A nanobody against Thiospirochaeta perfilievii bacteriohemerythrin, swap by swap

The starting design is a nanobody modelled with all three CDR loops resting on a helical face of its target, bacteriohemerythrin from Thiospirochaeta perfilievii. Structures and binding effects here may be plausible, but all are computed, not measured.

Target: MSKELIVEWTSIYKTGIDFIDVQHKRLFDEITKLKKLEQNSRETNREVYRILNFLEEYIIIHFSEEEAYMDKIGYDDIISHKSIHSNFIKEFDTLKNRLDSDGNYNPVQLFFFLIKWLQQHIAIEDQKYVNYQSIGK

Starting nanobody: EVQLVESGGGLVQPGGSLRLSCTASGMISDFSRMGWYRQAPGNQRELAATILGLVYPNYADSVKGRFTISRDKNTVYLQMNSLKPEDTAVYYCHLRIYDDDYDTIEYWGQGTQVTVSS

Predicted starting complex, target first:
Amino acid sequence: MSKELIVEWTSIYKTGIDFIDVQHKRLFDEITKLKKLEQNSRETNREVYRILNFLEEYIIIHFSEEEAYMDKIGYDDIISHKSIHSNFIKEFDTLKNRLDSDGNYNPVQLFFFLIKWLQQHIAIEDQKYVNYQSIGK
Amino acid sequence: EVQLVESGGGLVQPGGSLRLSCTASGMISDFSRMGWYRQAPGNQRELAATILGLVYPNYADSVKGRFTISRDKNTVYLQMNSLKPEDTAVYYCHLRIYDDDYDTIEYWGQGTQVTVSS
Repeated sequence: MSKELIVEWTSIYKTGIDFIDVQHKRLFDEITKLKKLEQNSRETNREVYRILNFLEEYIIIHFSEEEAYMDKIGYDDIISHKSIHSNFIKEFDTLKNRLDSDGNYNPVQLFFFLIKWLQQHIAIEDQKYVNYQSIGK
Repeated sequence: EVQLVESGGGLVQPGGSLRLSCTASGMISDFSRMGWYRQAPGNQRELAATILGLVYPNYADSVKGRFTISRDKNTVYLQMNSLKPEDTAVYYCHLRIYDDDYDTIEYWGQGTQVTVSS
């Protein structure tokens, strides 16, 4: 029983920037679907990889549009933030390759990795550019 | 279901400019890829430029620096500068989306002719 399914989307994850909040919520919802797959022993590698491919592309879109926003407001630590995004894309791709080569995937472990990263990134790193905007300049 | 309508083609002299536009009917997600492929007579259809989401572009090497793709929701624009005779082709608008089962669906426009000739 996965009682650690912590995940309530709460106001602490909102940035107050509409398109970003919509994209964060969508990522949360799509990642959560992986947990449902954990309870179906008949699910296939193909279904997991379809979801992973969709998620990776959505993450690329989200990061690129978020970075464009950070550039628009002149966020002074954008280079560090982009590096965090780039490193996550590498980790995501490495995880996909490990699932492929092992032939034995664990959607629950993937769910926990992705949701934990997303929540920490939104609560810590994304708030930095949000706070930069609200201070002015 | 989704229809793509291109406009902006025509005849232009070498070195000239054209701006193509393409509008998708209905509501499409900005989580989609839009752009243009082009086809000269006797050739295979090839990528010219695409944009993933609203801001992430991809260009064929042959058009980099001369073509600029941009997007506003359901409409994608291709600014074509410094046009050459080898850019002469039918330009087809392309849209790729995901369905509810995470499979891709592709749509194509009717094509718009671009002719670069003196």

Numbering runs sequentially along each chain, not by an antibody scheme. In CDR1, the binder's F31 lies on the target's F54, E57, Y58 and I61. In CDR2, L52, L54, V55 and Y56 cover the target's stretch from E57 to E65. In CDR3, R96 and Y98 meet the target's E57, while Y102 and D103 reach its R50. Each mutant is made from the current lead, the best design so far, and compared with it.

Y102I replaces a CDR3 tyrosine that hydrogen-bonds to the target's E30 and K33 and rests against R50, I51 and F54. The binder with Y102I is predicted to be a far weaker hit than the starting design. It cannot be placed reliably on the target. Isoleucine has neither the ring nor the hydroxyl, and probably leaves this site poorly filled.

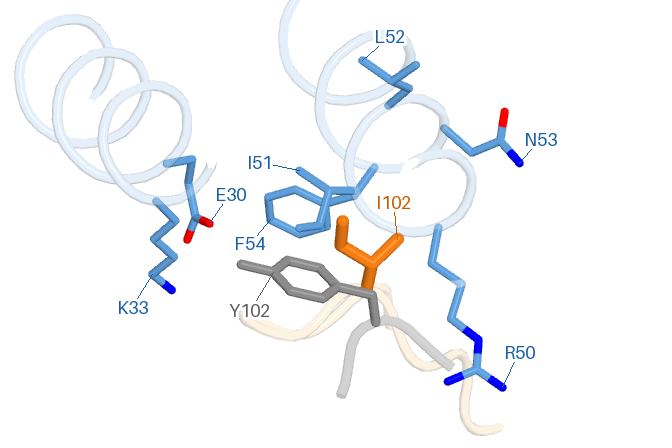
Y102I overlaid on the earlier pose near target E30, K33, R50, I51 and F54, with the old side chain gray, the new one orange and target residues blue. Throughout, dashed lines are the polar contacts of just the one model drawn; the description keeps to bonds found in a majority of the models.

Y98W changes another CDR3 tyrosine, which lies against the target's F54 and E57 and hydrogen-bonds to E57. My read on Y98W is a probable gain in predicted affinity, and it becomes the current lead. Tryptophan keeps those contacts and adds the target's N53, although the binder's F31 slips off E57. The larger ring likely covers more of the helix while still offering a hydrogen-bond donor.

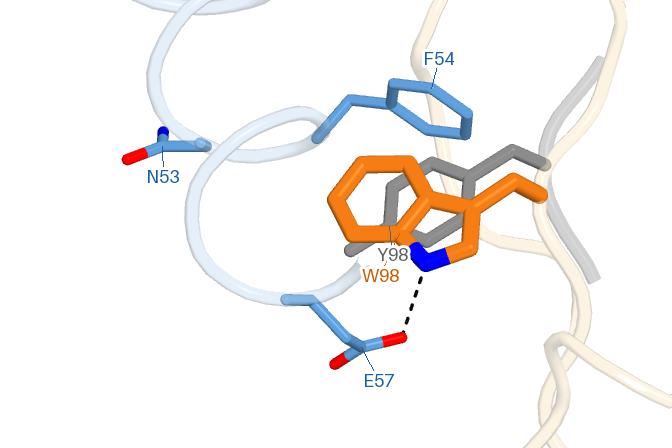
Y98W with target N53, F54 and E57.

R96H swaps the CDR3 arginine that forms a salt bridge with the target's E57. The predicted outcome is a large loss of binding, with no dependable placement. Histidine is shorter and mostly uncharged, so it presumably cannot maintain the bridge.

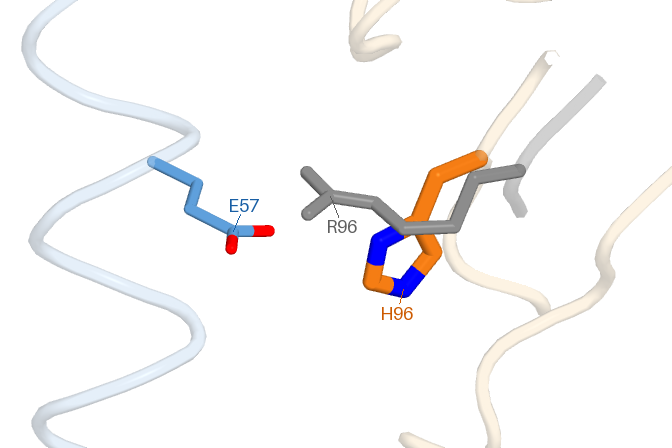
R96H with target E57.

F31V alters CDR1, where the phenylalanine now touches the target's Q23, Y58 and I61. The binder with F31V is predicted to be a stronger hit and takes over as the current lead, carrying Y98W/F31V. Valine keeps Y58 and I61 and trades Q23 for F54. A compact hydrophobic side chain may fit this nonpolar patch more easily beside the binder's bulky W98.

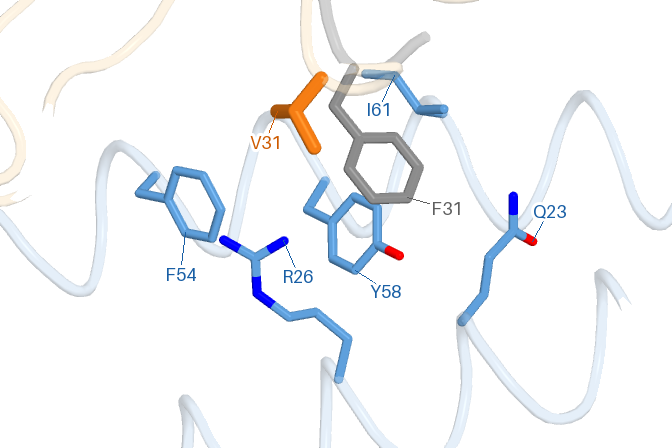
F31V with target Q23, R26, F54, Y58 and I61.

D103Q replaces the CDR3 aspartate that is salt-bridged to the target's R50. I read this as a large loss in predicted affinity. The neutral glutamine only grazes R50, and CDR2 suffers too: L54 loses its backbone hydrogen bond and packing with the target's E65, and Y56 leaves the target's S64. Removing the charge may let the whole nanobody shift.

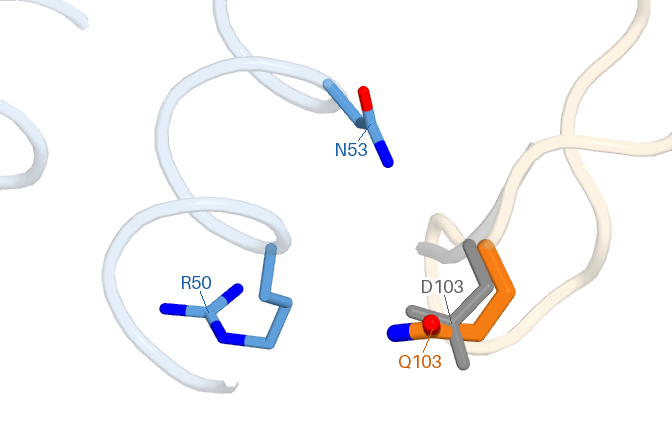
D103Q with target R50 and N53, the old binder overlaid on the new pose.

S32D changes a CDR1 serine that just brushes the target's I61. The computed outcome is a steep loss of binding, and the pose becomes uncertain. A carboxylate is plausibly unwelcome so near the target's hydrophobic I61 and acidic E57.

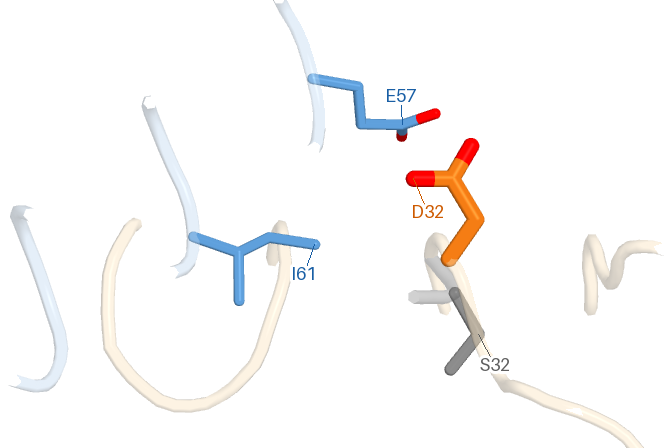
S32D overlaid on the earlier pose, with target E57 and I61.

D30S swaps a nearby aspartate, also in only faint contact with the target's I61. The binder with D30S is predicted to be a comparable hit, and the current lead stays. Serine makes the same glancing contact, suggesting that the aspartate's charge contributes little.

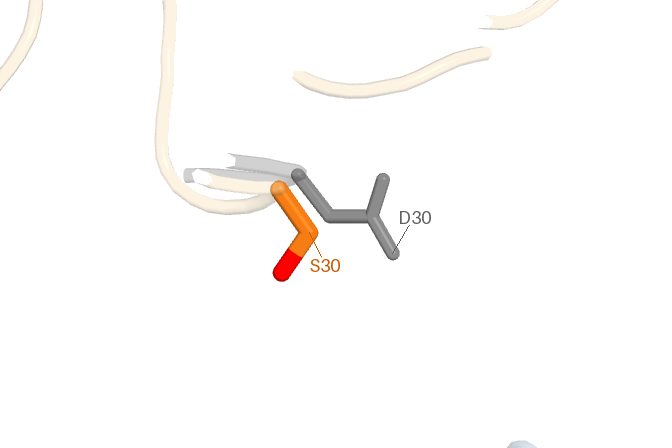
D30S, with no target residue close enough to draw.

Y102S returns to the tyrosine that hydrogen-bonds to the target's E30 and K33 and, in the current lead, lies against E30, R50, I51 and F54. My read is a severe drop in predicted affinity. No trustworthy pose emerges. Serine has a hydroxyl, but is probably much too short to deliver it to the same partners or cover the surface between.

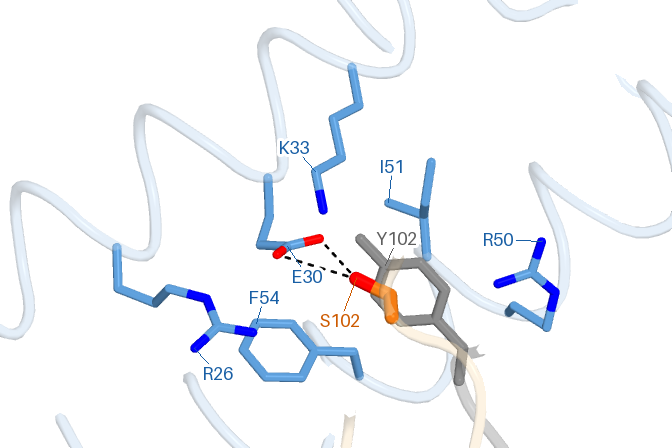
Y102S with target R26, E30, K33, R50, I51 and F54.

Y102T puts threonine in place of that tyrosine, with the same hydrogen bonds and packing at stake. The predicted outcome is a large loss of binding, again without a reliable pose. An extra methyl group apparently does little to replace the ring's reach.

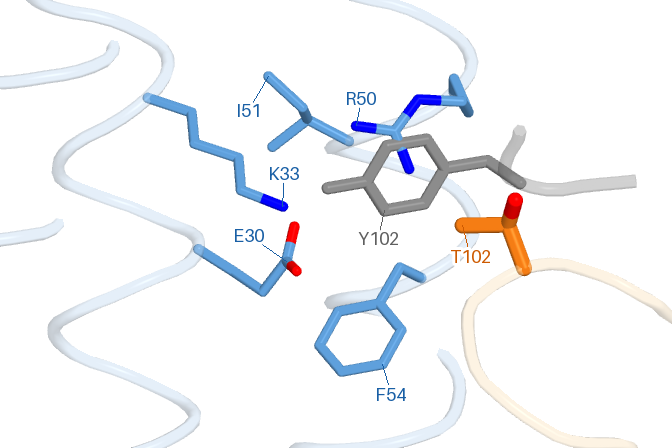
Y102T with target E30, K33, R50, I51 and F54.

D101T changes a CDR3 aspartate that only skims the target's R50. This binder is predicted to be about as good a hit as the current lead and is not carried forward. T101 gains a backbone hydrogen bond to R50, while the binder's D103 loses its salt bridge there. The two may offset each other, so D103Q perhaps fared badly because nothing replaced the bridge.

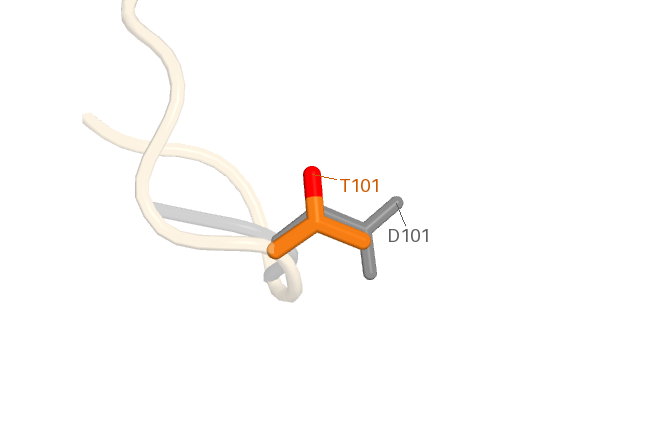
D101T, with no target residue near enough to be shown.

D30R reverses the charge of the CDR1 aspartate that brushes the target's I61. I read D30R as a large loss in modelled affinity, and its placement is unreliable. The old contacts do not explain this. Since serine is tolerated, the likely trouble is arginine's bulk or positive charge, possibly near the target's R26.

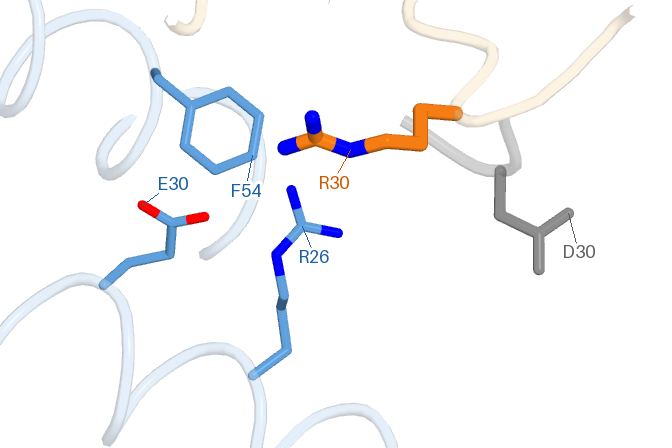
D30R overlaid on the earlier pose, with target R26, E30 and F54.

G53D adds a side chain to a CDR2 glycine lightly touching the target's I61 and E65. The outcome is a large predicted loss of binding, with no convincing pose. Aspartate may crowd the interface, repel E65 or disturb a turn that needs glycine.

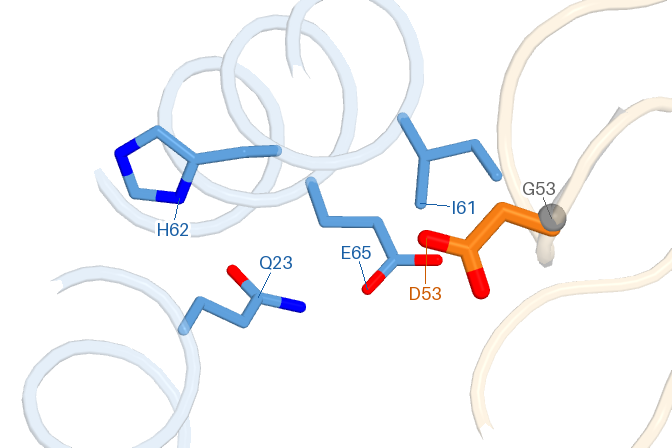
G53D overlaid on the earlier pose, with target Q23, I61, H62 and E65.

L52N replaces the CDR2 leucine nestled against the target's E57, I60 and I61. The binder with L52N is predicted to be a much weaker hit and cannot be positioned with confidence. Asparagine is similar in size but polar, so it probably makes a poor partner for the isoleucines.

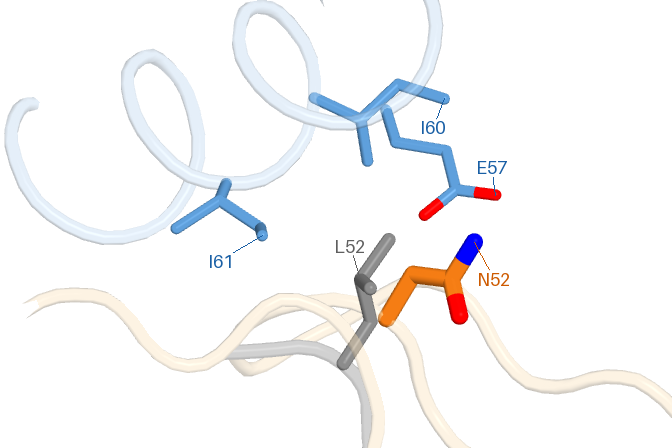
L52N with target E57, I60 and I61.

Y102L tries leucine for the tyrosine that links to the target's E30 and K33 and covers R50, I51 and F54. My read is a sharp fall in predicted affinity. Leucine still contacts R50, I51 and F54 but no longer reaches E30 or K33. Hydrophobic contact with only part of the site seems insufficient.

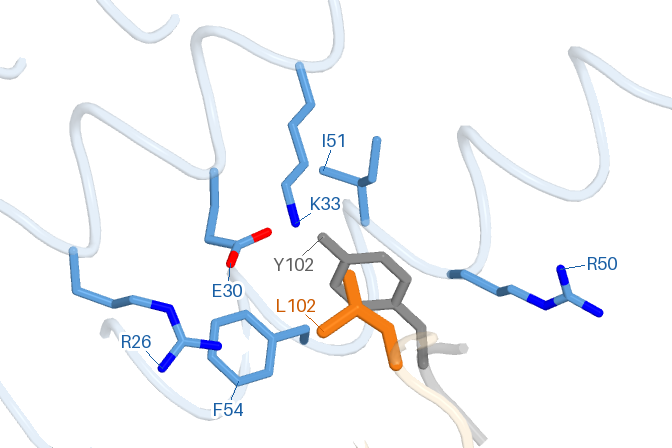
Y102L with target R26, E30, K33, R50, I51 and F54.

R96Y exchanges the arginine paired with the target's E57 for tyrosine. The computed outcome is a large loss of binding, and the pose is left in doubt. Tyrosine can donate a hydrogen bond, but its result matches histidine's, suggesting that this position needs a positive charge on a long, flexible side chain.

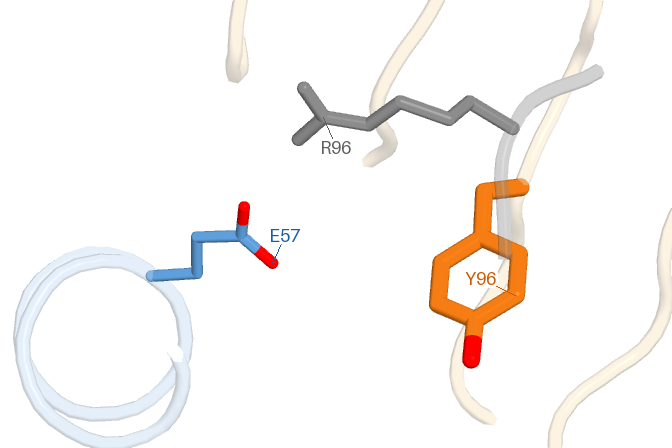
R96Y with target E57.

Y102F removes only the hydroxyl through which the tyrosine bonds to the target's E30 and K33. The binder with Y102F is predicted to be a weaker hit, though the drop is milder than for the other swaps here. The ring sits against K33, R50, I51 and F54, but the hydrogen bonds are gone. The ring thus appears to do much of the work, with the hydroxyl adding to it.

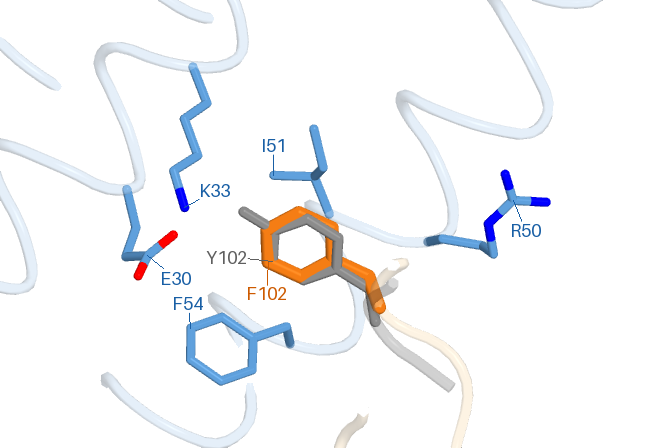
Y102F with target E30, K33, R50, I51 and F54.

The best design overall is Y98W/F31V, which has a confidently modelled interface and is predicted to bind far better than the start.

Final nanobody: EVQLVESGGGLVQPGGSLRLSCTASGMISDVSRMGWYRQAPGNQRELAATILGLVYPNYADSVKGRFTISRDKNTVYLQMNSLKPEDTAVYYCHLRIWDDDYDTIEYWGQGTQVTVSS

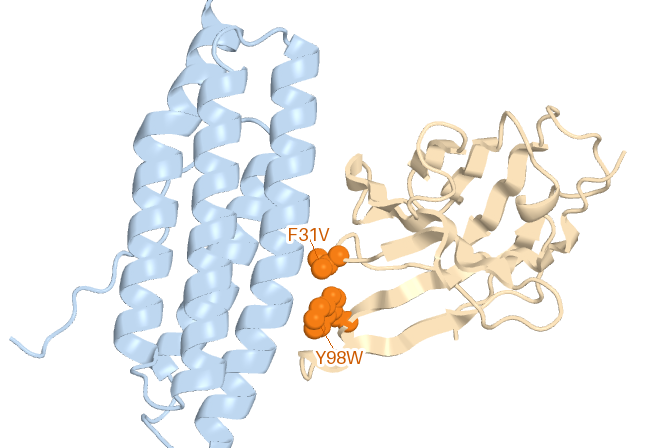
The whole final complex, with the target pale blue, the binder pale orange and the side chains that differ from the start as orange spheres.

The predictions favor a binder that surrounds the target's F54 and I61 with nonpolar side chains and meets the neighboring charges with matched partners. In CDR3, that means tyrosine at 102 for both ring and hydroxyl, tryptophan at 98 across the target's N53, F54 and E57, and arginine at 96 facing E57. Aspartate at 103 suits the target's R50, though a backbone hydrogen bond may stand in for that bridge. In CDR1 and CDR2, they favor a compact valine at 31 and a hydrophobic leucine at 52. The binder's L54, V55 and Y56 complete the interface but are untested.

Binder positions 30 and 101 tolerate serine and threonine, respectively, with no predicted gain. The predictions argue against aspartate at the binder's small S32 and G53, arginine at 30, a polar residue at 52, neutral replacements at 96 or 103, and anything that shortens the tyrosine at 102.